User: How does a small helical binder grip a surface where greasy and aromatic side chains lie among arginines and the backbone of a loop? The target is the SAV-6107-like HEPN domain-containing protein from Streptomyces.

Target sequence: MAIDRLTEAHRCGRLYAALAALERLGEGAHHSLGRPGTRRQVSTEPRKHLTVHLWQAGRYLAAAARRGEGPAAAVVFRQLPDLLPLRRELPGEIRDPAERARFQEGVQEQEAAIGKALAEL

Starting minibinder: MSKKRKSDDENLDEIVEFLARFIRFNPPFAALFGNEEKLKKLIQKASGKDEQTIIDLVKEIADESGIDDADDEEIEELAEIISALLQEFQ

Co-folded model of the target and the binder:
Amino acid sequence: MAIDRLTEAHRCGRLYAALAALERLGEGAHHSLGRPGTRRQVSTEPRKHLTVHLWQAGRYLAAAARRGEGPAAAVVFRQLPDLLPLRRELPGEIRDPAERARFQEGVQEQEAAIGKALAEL
Amino acid sequence: MSKKRKSDDENLDEIVEFLARFIRFNPPFAALFGNEEKLKKLIQKASGKDEQTIIDLVKEIADESGIDDADDEEIEELAEIISALLQEFQ
């Protein structure tokens, strides 16, 4: 069964938002995923620009714990399994304007979900 | 001690599931932990241990798998991740 491209783009947007939140908790305000240029790169070439942050996710959790942000980081980290690609790799390219719009929707929805979950701590 | 909101086994299964998916994005560890049973045993042994003990456990698995020149920094990173997971997912 193939995952349609709109659903895949939306998942990438959600994953980006979760990894950006986790990186911020671990690294502080000056983190690479929060930059507009990086967001644009991820929204067009997620395999190239987001994959390394999947490798780093555990490191961000450990760093956040050392900074006293452990509970917040754990909330975000627990959401990651449902956001991981079902294939071995992230999509190489998101080109279609509709797919890019779905990516942005994914970002916004995941940011809202994280904000709600953190408020309940 | 008192019962947890989740069972210890349920928490450990959650950690194992994440690590199994996470490790496939980290090629040095994909060969080590392609078997979820081995990963579950590692997490069970690591529970309640300090980070140095967890490092030793990861090194033992790397040795059993024939990975003689495993990068010490990558081993320590994985151990740090496991330690943080166990600490935060109690």

Model: It must bury nonpolar surface while leaving polar groups with partners or water. Every structure and outcome here is computed, with no laboratory measurement behind it.

The binder starts with helices 1 and 4 against the target. On helix 1, Phe18, Phe22 and Phe25 cover nonpolar groups, while Arg21 and Arg24 hydrogen-bond to target backbone. Helix 4 adds packing and salt bridges. This is our first working design.

User: Does F89L favour binding or disfavour it?

Model: Neither, the prediction suggests, so the working design stays. Binder Phe89, just past helix 4, rests on target Phe77 and Arg78. Leucine gives up Phe77 but reaches Ala74 and keeps Arg78, adding a backbone hydrogen bond there. The trades may cancel.

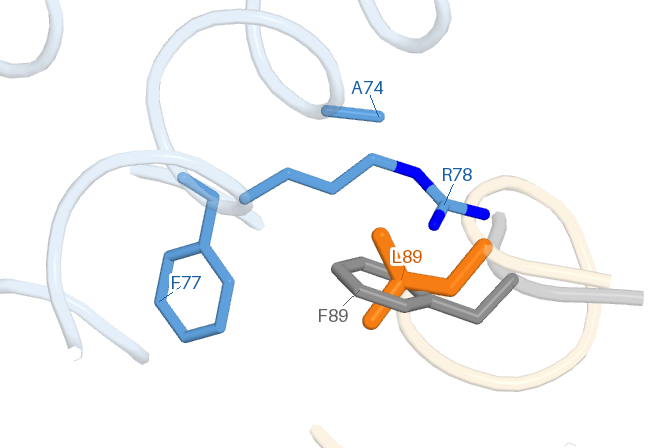
F89L beside target Ala74, Phe77 and Arg78, with the old side chain gray, the new one orange and target residues blue. The close-ups each come from a single predicted structure, whose polar contacts are dashed; the text follows the consensus of the predictions, so the two can differ.

User: Imagine a version differing only by R21K. How would its affinity compare?

Model: Predicted affinity is comparable, and the mutation is not adopted. Binder Arg21 hydrogen-bonds to the backbone of target Pro81 and lies against Leu84, whereas lysine only grazes Leu84. That bond apparently matters little in this setting.

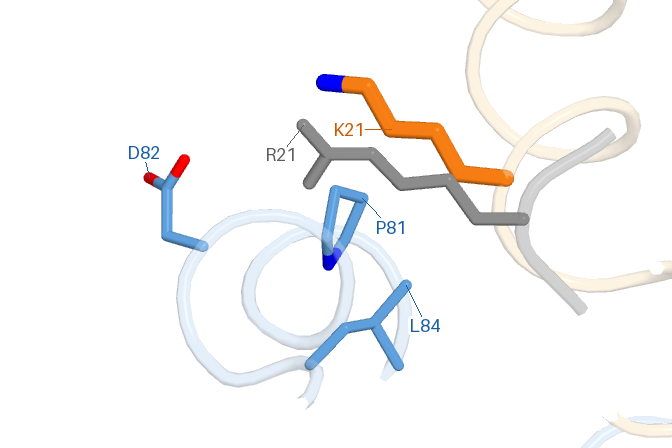
R21K near target Pro81, Asp82 and Leu84.

User: Explain what F18D/R21Y/R24L/L85Y does to binding.

Model: It impairs predicted binding and is dropped. With no reliable pose, only the old contacts can guide us. Binder Phe18 covers target Phe77, Leu80 and Pro81, a poor place for aspartate's charge. Both replaced arginines donate hydrogen bonds to target backbone, and tyrosine may crowd binder Leu85's spot against target Leu61 and Phe77. Any of these could contribute.

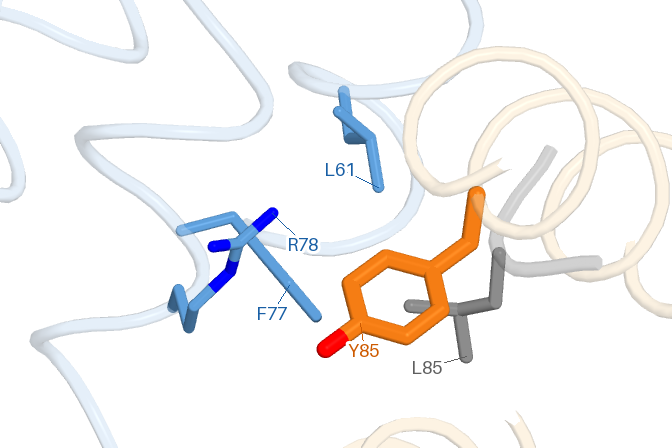
L85Y with target Leu61, Phe77 and Arg78.

User: Does E14Q/F89M help or hurt?

Model: Neither, as modelled, so we keep the starting sequence. Binder position 14, on helix 1, has no lasting target contact in either form. Met89 retains target Arg78 but loses Phe77. As with leucine, an aromatic ring seems optional here at this stage.

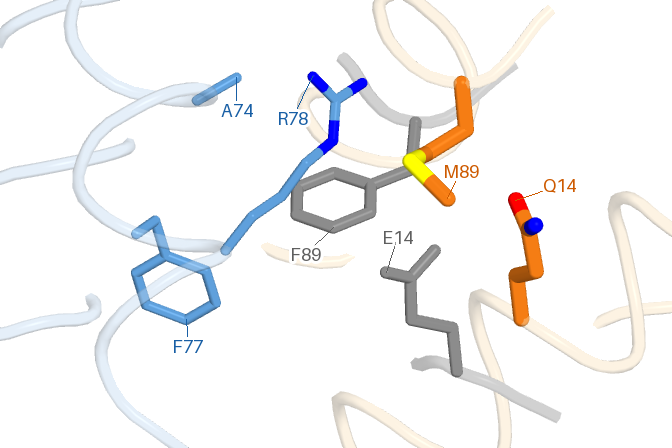
F89M and E14Q, with target Ala74, Phe77 and Arg78.

User: Is N26G/I81R/L85F/E88D favourable or unfavourable for binding?

Model: The prediction is unfavourable, with no dependable pose, and the design is set aside. Binder Asn26 only brushes target Trp55. On helix 4, Ile81 meets target Gly58, Leu85 meets Leu61 and Phe77, and Glu88 meets Gly70 and Ala74. Arginine and phenylalanine may be too bulky for such close packing, but their effects cannot be separated from the others.

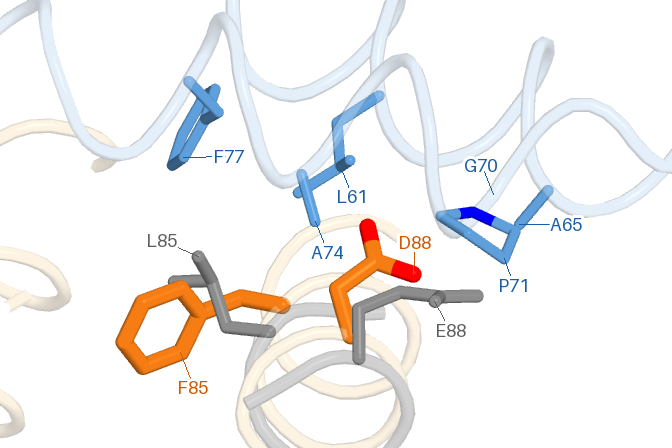
E88D and L85F laid onto the earlier design's pose, near target Leu61, Ala65, Gly70, Ala74 and Phe77.

User: Suppose the binder carries R21K/E73D/E77Q/E88H. How does its affinity compare?

Model: Predicted affinity is higher, and this becomes the working design. On helix 4, Gln77 exchanges glutamate's salt bridge with target Arg59 for packing on Trp55. Binder His88 keeps target Ala74, trades Gly70 for Leu61 and makes a backbone hydrogen bond with Arg78. Binder Asp73 has no stable contact, and Lys21 touches the target only lightly.

Removing charges beside nonpolar surface may help. R21K alone was neutral, which points toward helix 4 without singling out a mutation.

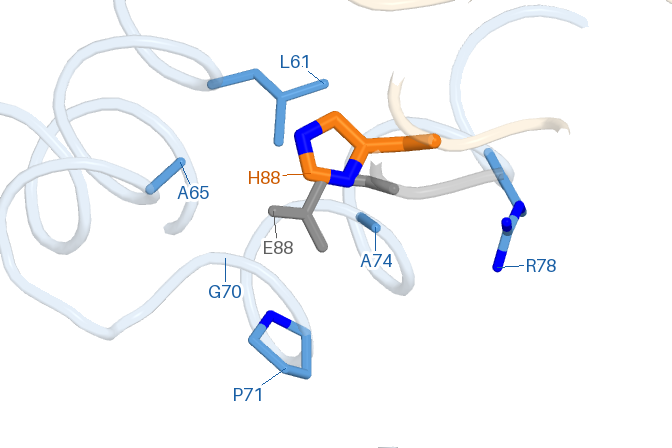
E88H among target Leu61, Ala65, Gly70, Pro71, Ala74 and Arg78.

User: What does F25Q do to binding?

Model: It weakens predicted binding, so the working design stands. Binder Phe25, on helix 1, now nestles among target Leu54, Trp55, Leu84, Pro85, Arg88 and Glu89. The glutamine version has no trustworthy pose. In this background, a smaller, polar side chain apparently cannot make up for the ring's packing.

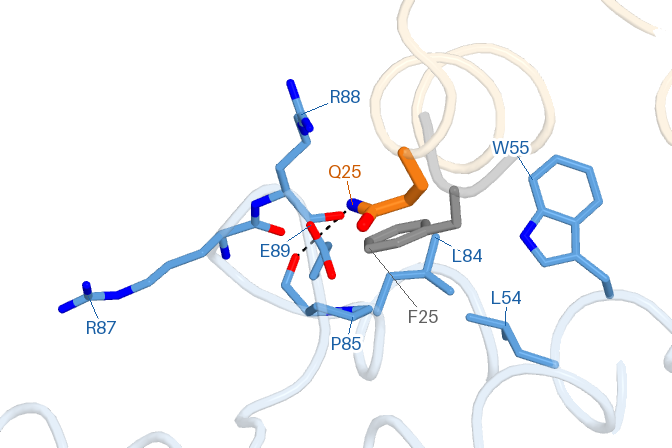
F25Q amid target Leu54, Trp55, Leu84, Pro85, Arg88 and Glu89.

User: Does R24F help or hurt?

Model: It is predicted to hurt and is not kept. Binder Arg24 hydrogen-bonds to the backbone of target Leu86 and Arg87, which a phenyl ring cannot do. No firm pose emerges, but this loop plausibly suits a long, flexible, polar side chain.

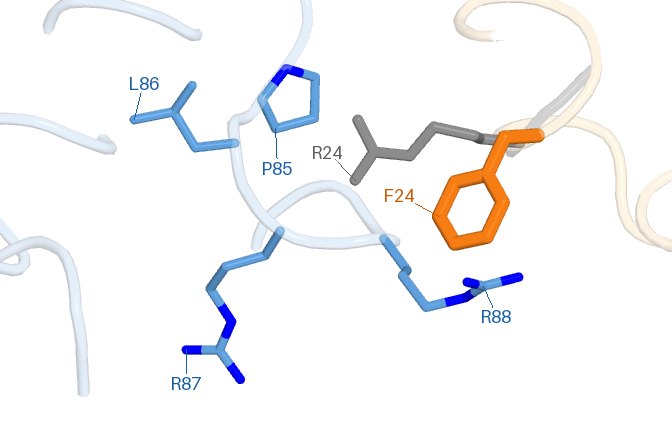
R24F laid onto the earlier design's pose, beside target Pro85, Leu86, Arg87 and Arg88.

User: Does F22R/E80A favour binding or disfavour it?

Model: It strongly disfavours predicted binding, gives no credible pose and is discarded. Binder Phe22 sits on target Leu54 and Leu80, where arginine would bring charge onto hydrocarbon. Binder Glu80 lies against target Gly58 and forms a salt bridge with Arg59, and alanine has neither its reach nor its charge. Either loss could matter.

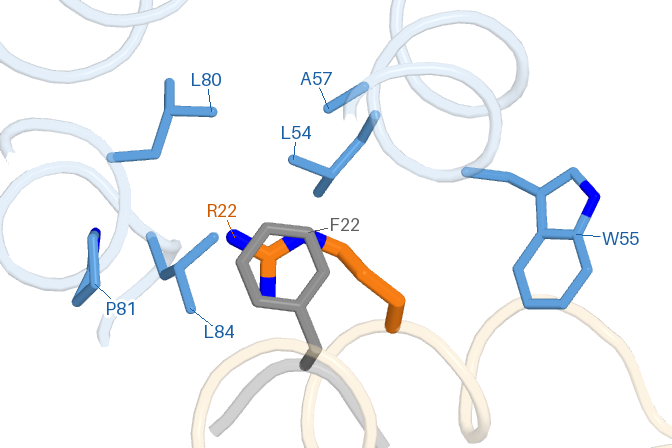
F22R with target Leu54, Trp55, Ala57, Leu80, Pro81 and Leu84.

User: Picture the working design with F25Q/E80F. How would its affinity compare?

Model: Predicted affinity is much higher, making this the new working design. Binder Gln25 keeps packing against target Leu54 and Glu89, and its amide hydrogen-bonds to the backbone of Arg88 and Leu90. Binder Phe80 forfeits the salt bridge but spreads over target Gly58, Arg59 and Ala62, where the small residues leave room for a ring. Binder Lys21 also gains a hydrogen bond to the backbone of target Pro81 and joins Glu17 against target Leu86.

F25Q alone was unfavourable, so Phe80 may stabilize a pose in which glutamine finds its partners. Without E80F on its own, we cannot tell whether Gln25 adds anything.

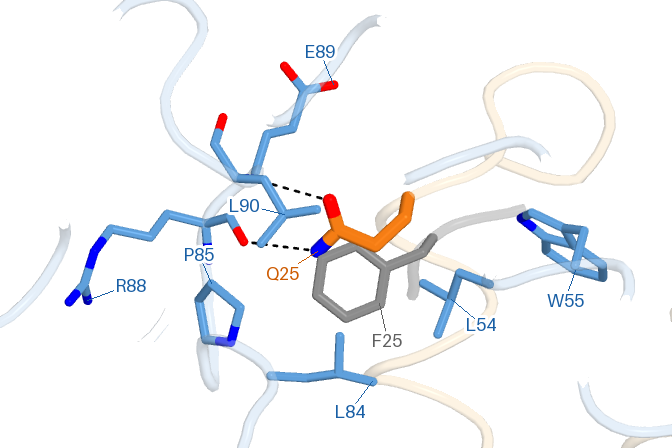
F25Q with target Leu54, Trp55, Pro85, Arg88, Glu89 and Leu90.

User: Explain how K21R/L78Q/A84S/F89Y affects binding.

Model: It severely impairs predicted binding and is not carried forward. The pose is uncertain, but three nonpolar binder contacts become more polar: Leu78 on target Trp55, Ala84 on target Phe77, and Phe89 on target Phe77, Arg78 and Pro81. Burying those new polar groups could be costly. Arginine at binder position 21 was about equal to lysine earlier, though lysine has since settled against the target's loop.

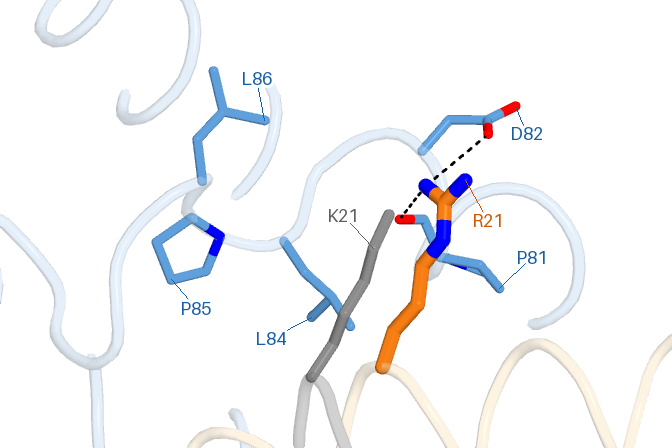
K21R beside target Pro81, Asp82, Leu84, Pro85 and Leu86.

User: Would R24L/Q52K help or hurt?

Model: It is expected to hurt badly, with no convincing pose, so the working design stays. Binder Arg24 lies along target Arg87 and Arg88 and hydrogen-bonds to the backbone of Arg87, while binder Gln52, on helix 3, has no consistent contact. Given R24F, losing the arginine is the likelier cause, though this pair does not isolate it.

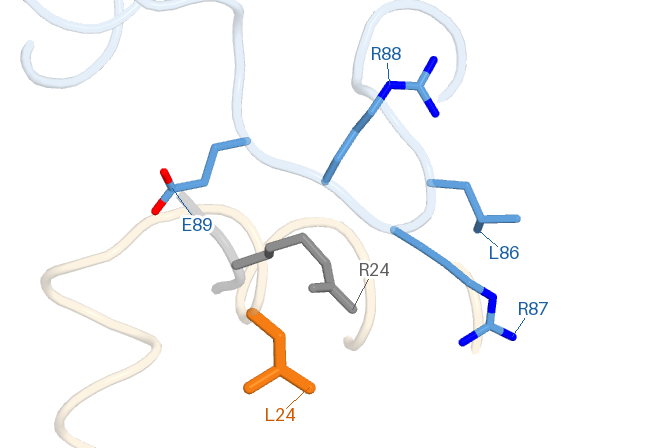
R24L laid onto the earlier design's pose, near target Leu86, Arg87, Arg88 and Glu89.

User: Does P27D work for binding or against it?

Model: Heavily against it, the prediction says, and proline is retained. Binder Pro27, in the loop after helix 1, makes no regular target contact. Aspartate gains a salt bridge with target Arg88, yet binder Glu17 and Lys21 lose target Leu86, and Lys21 loses its bond to the Pro81 backbone. Proline's rigidity may hold this region in register, something a new ion pair cannot replace.

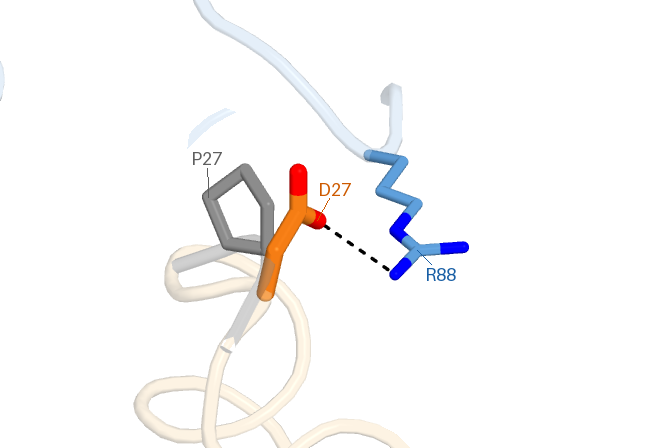
P27D with target Arg88.

User: Imagine a version differing only by K21E/Q25G. What happens to affinity?

Model: Predicted affinity is far lower, and the design is dropped without a secure pose. Unlike lysine, glutamate at binder position 21 cannot donate a hydrogen bond to the backbone of target Pro81. Glycine at 25 removes the side chain that bonds to target Arg88 and Leu90, and may loosen helix 1. Their shares of the loss are unknown.

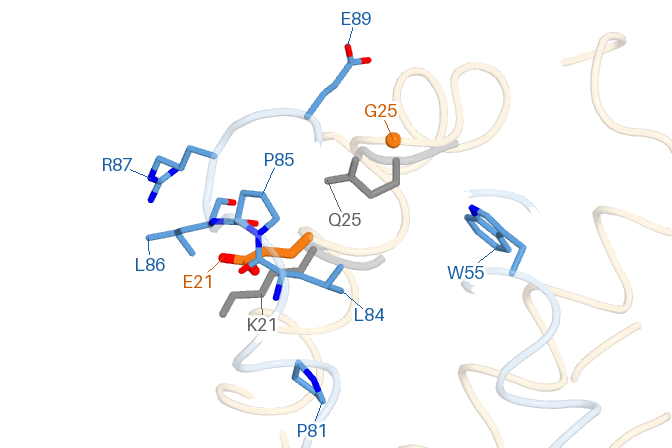
Q25G and K21E laid onto the earlier design's pose, with target Trp55, Pro81, Leu84, Pro85, Leu86 and Glu89.

User: Explain what D71T does to binding.

Model: It enhances predicted binding and joins the working design. Binder position 71, in the loop before helix 4, holds no steady target contact before or after. Elsewhere, binder Lys21 gains a hydrogen bond to the backbone of target Leu84, and binder Phe33 reaches target Arg87. The effect is presumably indirect, and the contacts do not reveal how it arises.

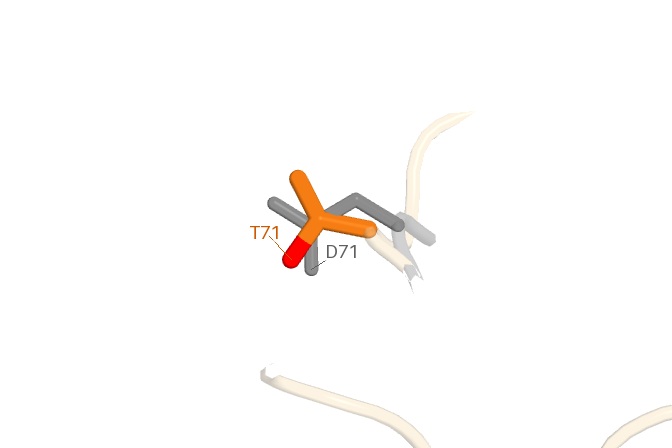
D71T, with no target residue close enough to be drawn.

User: Does Q25E/E76M/F80L/F89N help or hurt?

Model: It hurts greatly in the prediction, leaves the pose unresolved and is not adopted. Binder Glu25 lacks the amide that can donate hydrogen bonds to the target's loop, and Met76 cannot keep glutamate's salt bridge with target Arg59. Binder Leu80 offers less surface to target Gly58, Arg59 and Ala62, while Asn89 puts a polar group by target Phe77 and Pro81. The loss cannot be assigned to any one.

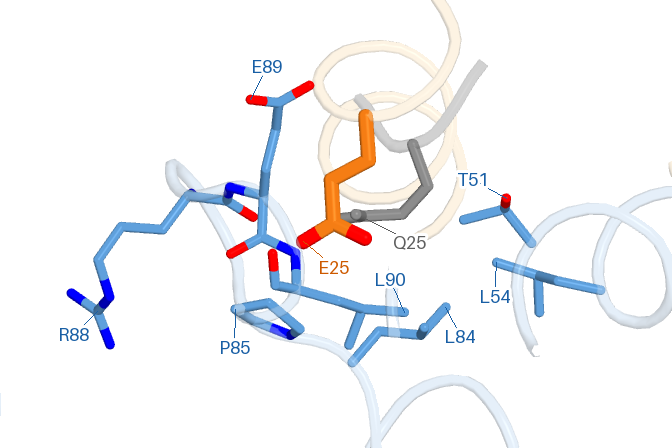
Q25E laid onto the earlier design's pose, among target Thr51, Leu54, Pro85, Arg88, Glu89 and Leu90.

User: Which design is best overall, and what does this target want?

Model: The best carries R21K/F25Q/D71T/E73D/E77Q/E80F/E88H. It is predicted to bind far better than the start, with a confidently modelled interface.

Final sequence: MSKKRKSDDENLDEIVEFLAKFIRQNPPFAALFGNEEKLKKLIQKASGKDEQTIIDLVKEIADESGIDDATDDEIEQLAFIISALLQHFQ

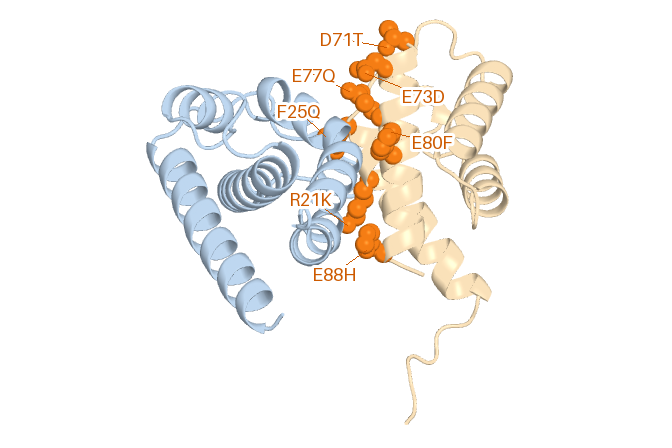
The final complex, with the target pale blue, the binder pale orange and side chains that differ from the start as orange spheres.

The predictions favour nonpolar cover for the target's helices. Binder Phe18, Phe22, Ala84, Leu85 and Phe89 share the patch formed by target Leu54, Phe77, Leu80 and Pro81, with His88 alongside on target Ala74 and Arg78. Binder Asn26, Phe29, Gln77, Leu78 and Ile81 surround target Trp55. A ring at binder position 80 covers target Gly58 and Ala62, while binder Asp73 and Glu76 pair with target Arg59.

Along the target's loop from Leu84 to Leu90, they favour long polar binder side chains: lysine at 21, arginine at 24 and glutamine at 25, the last only in company with Phe80. Away from direct contact, they prefer binder Pro27 and Thr71.

They argue against a greasy residue at binder position 24 and against trading Pro27 for a salt bridge. More tentatively, since these mutations came in groups, they discourage acids at 21 or 25 and charged or polar replacements for the nonpolar residues covering the target's helices.